Q: The target is a ferredoxin from a Candidatus Woesearchaeota archaeon: MKQYKIVFDRKACIGAYSCAAVAEDIWNFDNKENKVDIKLAGMKGDKEKQEVIIDESMLQKALDSAEVCPVQVIKIIDLETGEEVKRS

The starting design is a 93-residue minibinder: SNRDQKIVKIARKLARKMVKVLRKGLASKKNQKKLHKLKVKFVKGLKKLSKRADKKILKDMEKHVSKFLDRLAHLHLIALVLMIRVLIRRSNN

Structure prediction before any mutation:
């Protein structure tokens, strides 16, 4: 089973909402801090940095959320290769 | 079409309202919440109206943004354009 990791630099998130808008099952918007949180089970991290392992079925939504972030604080890592999956 | 005209009209109203909030500054939590609510309302409206929004809507939105917005305000509007592009791409698949 092919797995990936979402790595999210929450400290640098500006609250643009765009990632949550395109991937509502991955991201929850925190109105108090005006930032997003990963809401998937197995999320690890805190208010500064968050990560979660996802399977291939979630990959396109995760890539879409990284694409729409204007400050590019969302990275998707291929756990088999250890390399970042690049947006096309 | 009548649907495309409604989408353009909504986008123009949103851009005007967003510029007003952004000019007041994002240091205020009140203004941050107001901006967030505008974005949510726009996304909901767009999803109802458009199975296919085109490049013209995106250009009209860019044209309505203020030439004098600071960098943070501009990034929020860039995020809006990027979000619309992804939603359009999905509706075309």
């Amino acid at each position: 089973m092919k797995q990936y990791k979402i790595v999210f630099d929450r400290k640098a998130c500006i609250g643009a909402y765009s990632c949550a808008a395109v991937a509502e099952d991955i991201w929850n918007f925190d109105n108090k801090e005006n930032k997003v949180d990963i809401k998937l089970a197995g999320m690890k991290g805190d208010k500064e940095k968050q990560e979660v392992i996802i399977d291939e079925s979630m990959l396109q939504k995760a890539l879409d959320s990284a694409e729409v972030c204007p400050v590019q604080v969302i990275k998707i890592i291929d756990l088999e290769t250890g390399e970042e999956v690049k947006r096309s | 079409s009548n649907r495309d005209q409604k989408i353009v009209k909504i986008a123009r109203k949103l851009a005007r309202k967003m510029v007003k909030v952004l000019r007041k500054g994002l240091a205020s939590k009140k203004n941050q919440k107001k901006l967030h609510k505008l974005k949510v309302k726009f996304v909901k409206g767009l999803k109802k109206l458009s199975k296919r929004a085109d490049k013209k809507i995106l250009k009209d939105m860019e044209k309505h943004v203020s030439k004098f917005l600071d960098r943070l305000a501009h990034l929020h509007l860039i995020a809006l354009v990027l979000m619309i592009r992804v939603l359009i791409r999905r509706s075309n698949n």

Where do they meet?

A: All structures and binding effects here are computed, not measured. The binder's helix 2 lies along target Y17, A21 and E24. Its helix 4 covers target I14, P70, V68 and V22, and ends beside acidic D64 and E67.

Q: What happens with R89M and R90M in the binder?

A: Both arginines form salt bridges with target D64. R89 also pairs with E67, while R90 touches V22 and hydrogen-bonds to its backbone. The mutations are predicted to diminish binding sharply, leaving no reliable bound arrangement. Removing so much positive charge beside an acidic patch probably hurts.

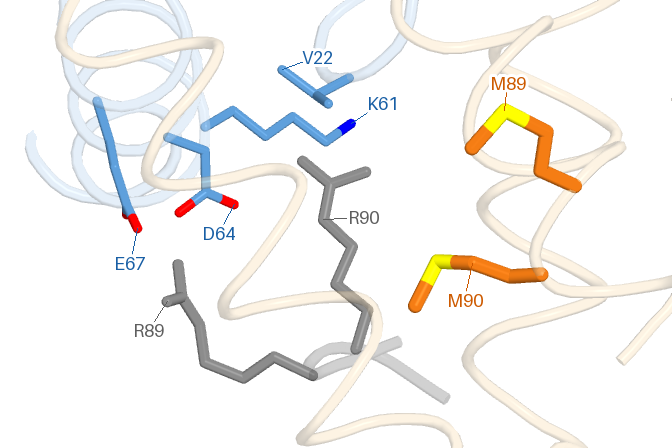
R89M and R90M laid onto the earlier design's pose near target V22, D64 and E67, with old side chains gray, new ones orange and target residues blue. Throughout, dashed lines are the polar contacts of just the one model drawn; the text goes by what most predictions agree on, which may be fewer bonds.

Q: And R90Q alone?

A: It replaces the arginine contacting target V22 and D64, and is predicted to boost binding. Glutamine hydrogen-bonds to D64 and the V22 backbone, so this position apparently needs no charge. This variant becomes the best design so far.

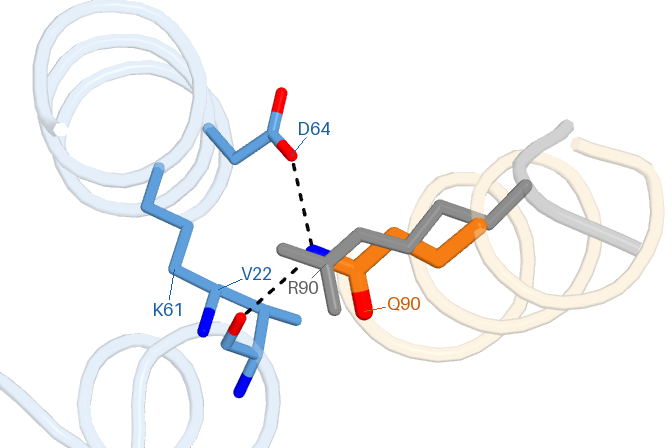
R90Q near target V22, K61 and D64.

Q: What about R85E?

A: Binder R85 forms a salt bridge with target E67. Reversing its charge is predicted to diminish binding greatly, and the complex becomes uncertain. The glutamates probably repel each other.

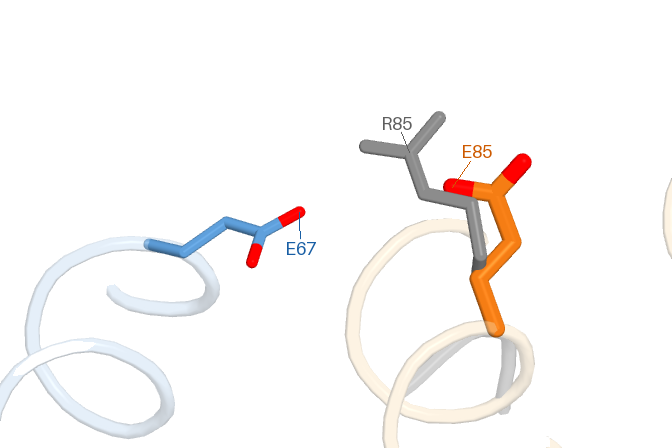
R85E near target E67.

Q: How do V65A and A79G fare?

A: Binder V65, in helix 3, has no lasting target contact, while A79 rests against target P70. Together they are predicted to boost binding, and both are kept. The G79 backbone hydrogen-bonds to target S18, and binder K47 and H76 gain hydrogen bonds to the target backbone, though R85 loses its salt bridge. Glycine may let helix 4 settle closer, but its effect is not separated from that of A65, which stays off the target.

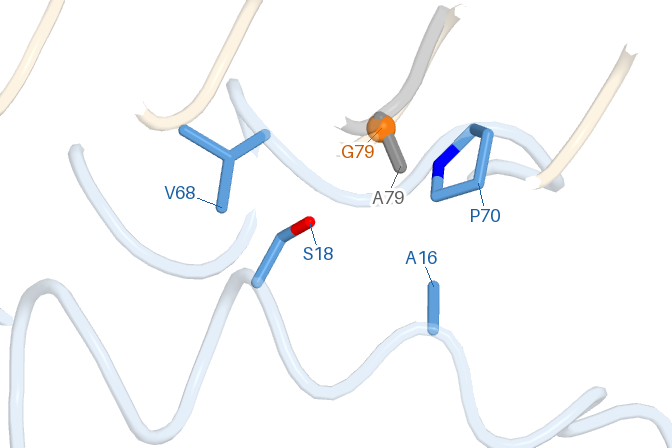
A79G near target A16, S18, V68 and P70.

Q: What does M83A do?

A: Binder M83 lies against target S18 and A21. Shortening it is predicted to diminish binding substantially. Alanine reaches only S18, and helix 2 loses contacts with target A16, Y17 and N34. Methionine's bulk may help seat both helices.

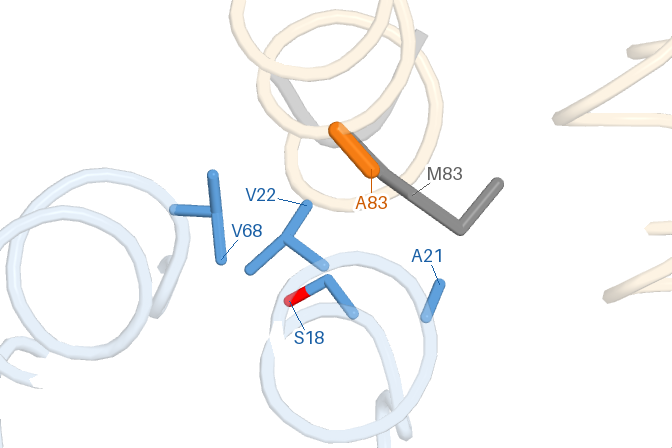
M83A near target S18, A21, V22 and V68.

Q: And G79V?

A: Binder G79 hydrogen-bonds through its backbone to target S18. Valine is predicted to diminish binding severely, and no trustworthy placement emerges. Its branched side chain probably cannot fit so close to the target.

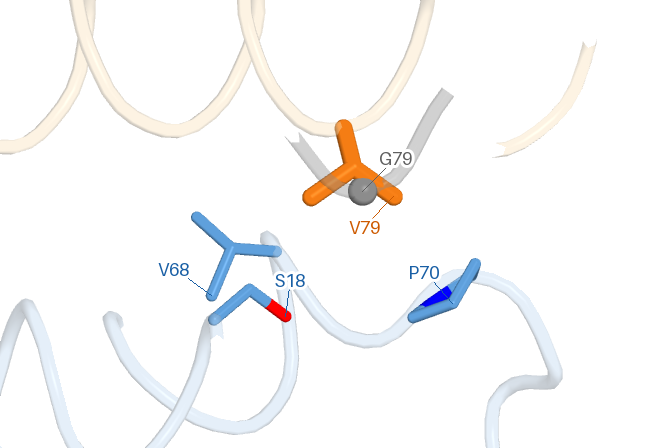
G79V near target S18, V68 and P70.

Q: What comes of V43L?

A: Binder V43 nestles against target Y17 and A21. This mutation is predicted to diminish binding. Leucine makes no stable contact, and binder K47 loses its hydrogen bond to the A21 backbone. The longer side chain may nudge helix 2 away.

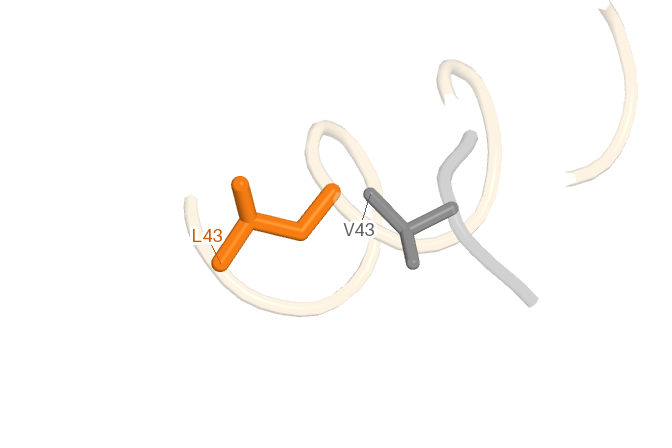
V43L, with the old binder laid onto the new pose and no target residue close enough to draw.

Q: What about L82F with V86M?

A: Both binder residues touch target V68, and V86 also meets V22, D64 and E67. The pair is predicted to diminish binding heavily, with no dependable model of the complex. Larger side chains may crowd this patch, though either could be responsible.

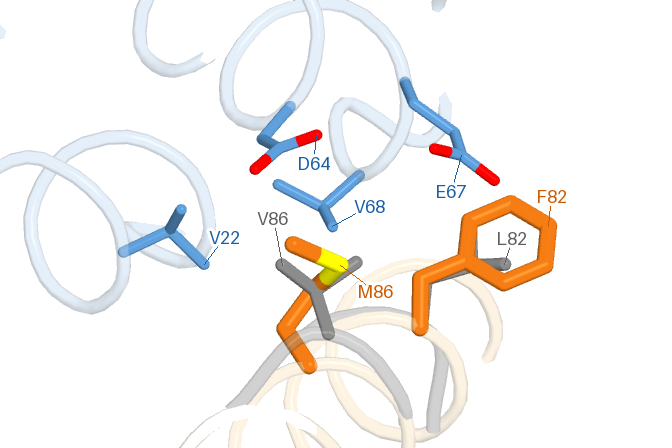
L82F and V86M near target V22, D64, E67 and V68.

Q: And L87A with Q90Y?

A: Binder L87 leans on target V22, and Q90 hydrogen-bonds to D64 and the V22 backbone. This variant is predicted to diminish binding greatly, and its placement is unresolved. Lost cover over V22 or tyrosine's bulk could explain it.

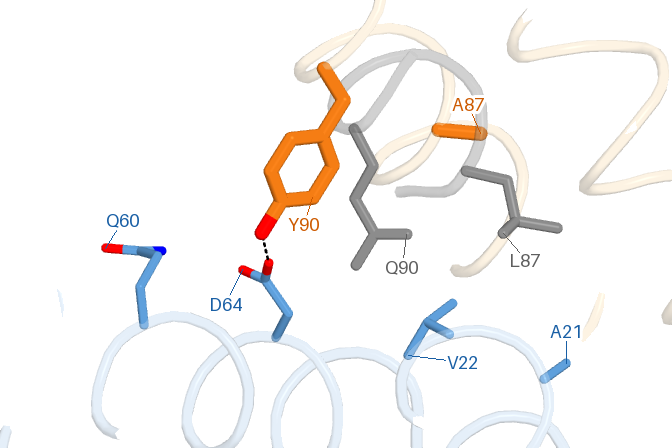
L87A and Q90Y near target A21, V22, Q60 and D64.

Q: How does H64Y fare?

A: Binder H64, in helix 3, has no persistent contact with the target. Tyrosine is predicted to boost binding and joins the best design so far. It also stays off the target, and binder H36 loses a hydrogen bond to target N31, so the contacts do not explain the gain.

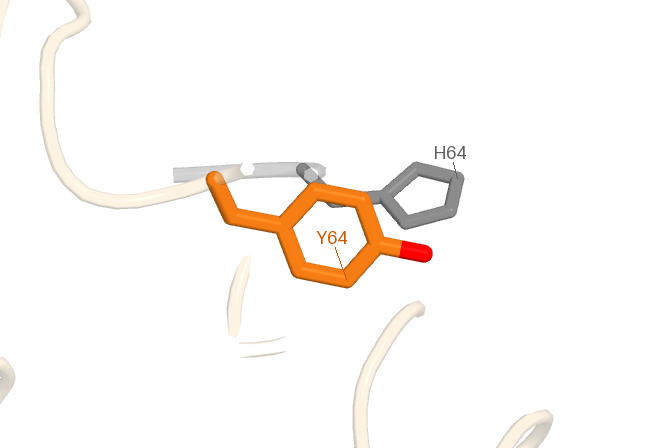
H64Y, with no target residue close enough to draw.

Q: What happens with R89H?

A: Binder R89 forms salt bridges with target D64 and E67, while also lying near the positive target R87. Histidine is predicted to diminish binding. It holds no lasting contact, probably being too short and too weakly charged to engage the acids.

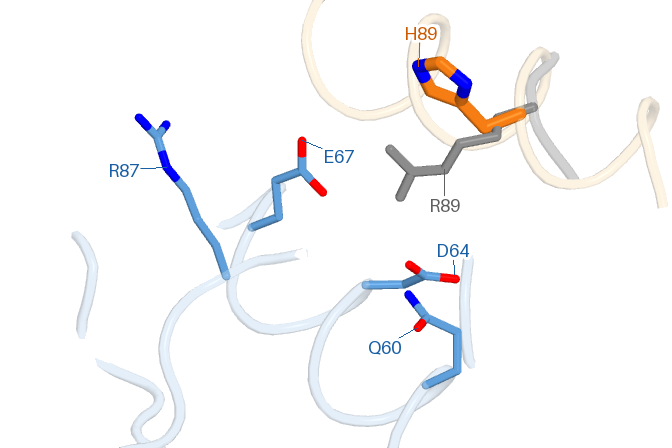
R89H near target Q60, D64, E67 and R87.

Q: And H76F with I78V?

A: Binder H76 touches target I14 and hydrogen-bonds to its backbone, while I78 rests on P70. These mutations are predicted to diminish binding by a wide margin. Phenylalanine spreads across target I14, G15 and A16 without the hydrogen bond, and valine still meets P70. The lost bond may matter, but neither change is isolated.

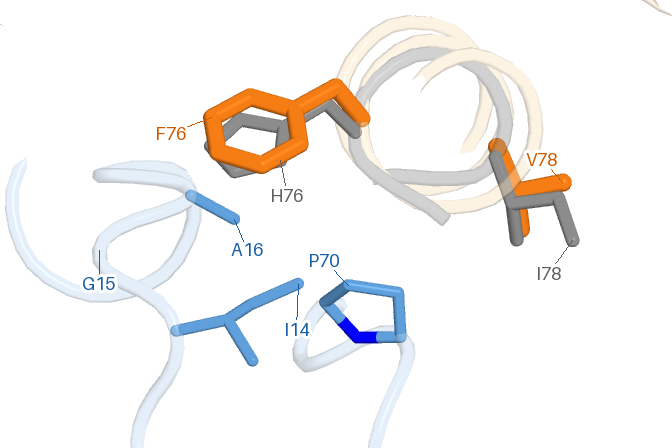
H76F and I78V near target I14, G15, A16 and P70.

Q: What about I78S and L82W?

A: Binder I78 and L82 cover target P70 and V68, respectively. Replacing them is predicted to diminish binding drastically, and no convincing complex results. Serine may leave P70 exposed, and tryptophan may be too large.

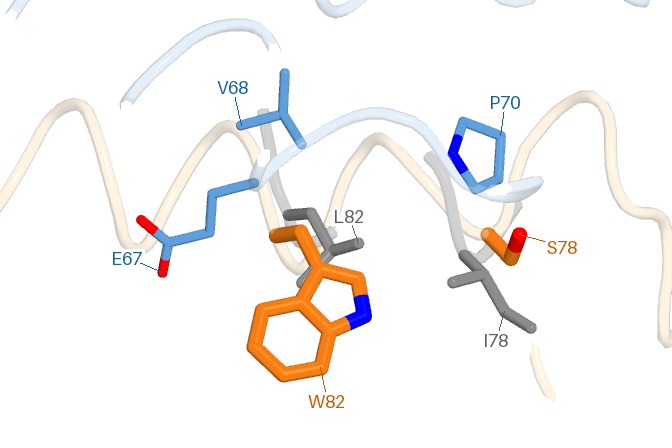
I78S and L82W near target E67, V68 and P70.

Q: What does K47L do?

A: Binder K47 forms a salt bridge with target E24 and hydrogen-bonds to the A21 backbone. Leucine is predicted to diminish binding strongly. It can make neither interaction, and binder V43 slips off target Y17, suggesting that lysine anchors this end of helix 2.

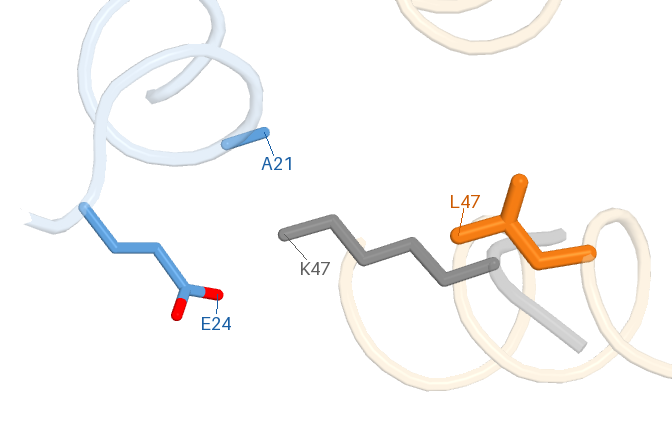
K47L near target A21 and E24.

Q: And H36I with G79T?

A: Binder H36 lies against the rings of target Y17 and F29, and the G79 backbone bonds to S18. The combination is predicted to diminish binding steeply, leaving the bound position uncertain. Threonine is branched like valine and may crowd position 79, although losing histidine could contribute.

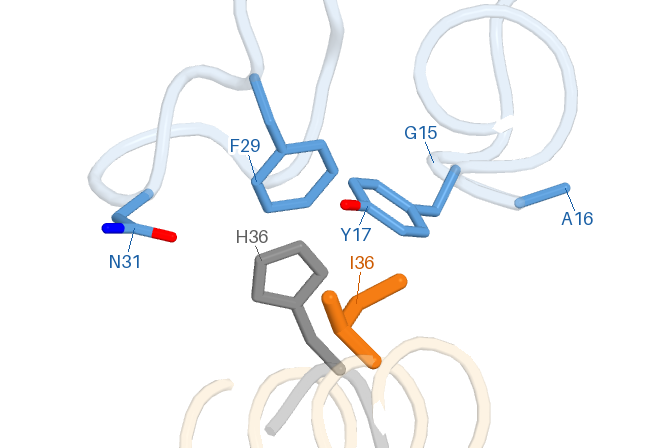
H36I near target G15, A16, Y17, F29 and N31.

Q: How do H74R and Q90S fare?

A: Binder H74 has no stable target contact, while Q90 hydrogen-bonds to target D64 and the V22 backbone. The pair is predicted to boost binding, and both are carried forward. Neither new residue keeps hold of the target, so the contacts leave the gain unexplained, though the hydrogen bonds at 90 appear dispensable.

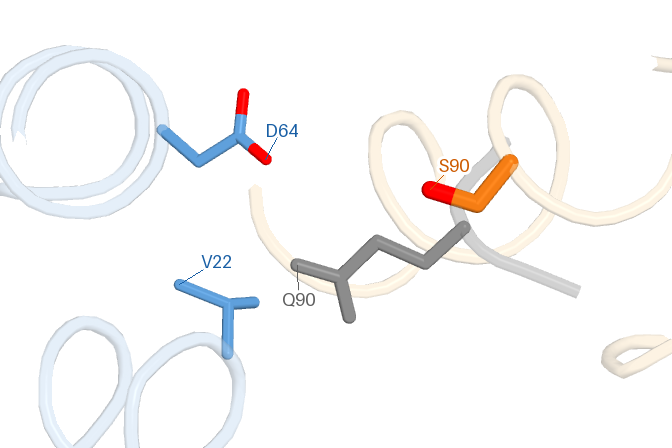
Q90S near target V22 and D64.

Q: What about M83A in this background?

A: Binder M83 now rests on target V22. The mutation is again predicted to diminish binding substantially. Alanine touches S18 instead, and helix 2 shifts, gaining contacts with target G15 and N31 but losing others with A16, Y17 and N34. Methionine's reach still seems important.

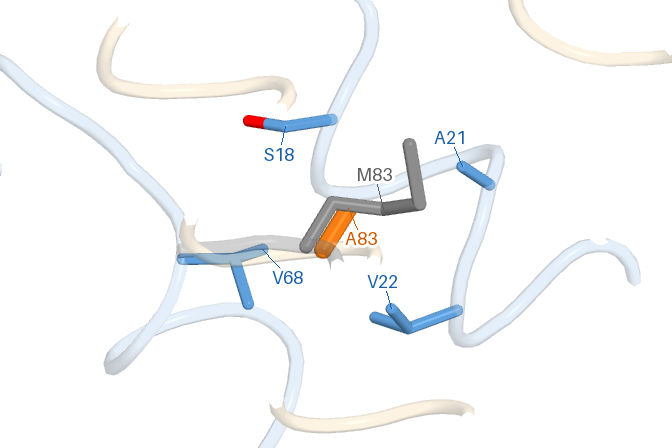
M83A near target S18, A21, V22 and V68.

Q: Which design is best overall?

A: The one carrying H64Y, V65A, H74R, A79G and R90S, which is predicted to bind far better than the start: SNRDQKIVKIARKLARKMVKVLRKGLASKKNQKKLHKLKVKFVKGLKKLSKRADKKILKDMEKYASKFLDRLARLHLIGLVLMIRVLIRSSNN

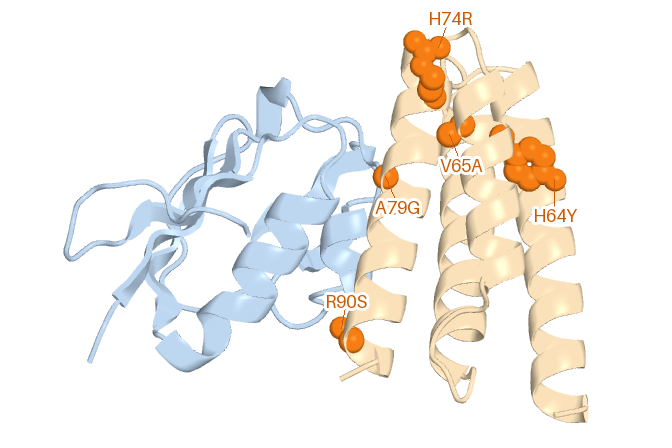
The whole final complex, with the target pale blue, the binder pale orange and side chains that differ from the start as orange spheres.

Q: What does this target want from a binder?

A: The predictions favor a close-fitting hydrophobic face on helix 4: binder L72 and L75 at target I14, I78 on P70, L82 and V86 on V68, and a long M83 reaching V22. Glycine suits position 79, beside target S18. On helix 2, they favor compact V43 against target Y17 and A21, with H36 and V40 also meeting Y17.

Around that face, they favor positive side chains, with binder K47 at target E24 and R89 at D64 and E67, and probably a hydrogen-bonding H76 at the I14 backbone. Position 90 accepts a neutral polar residue. They disfavor glutamate at 85, branching at 79, alanine at 83, leucine at 43 or 47 and histidine at 89. Extra bulk at 82 or 86 also looks risky, though it appears only in paired mutations.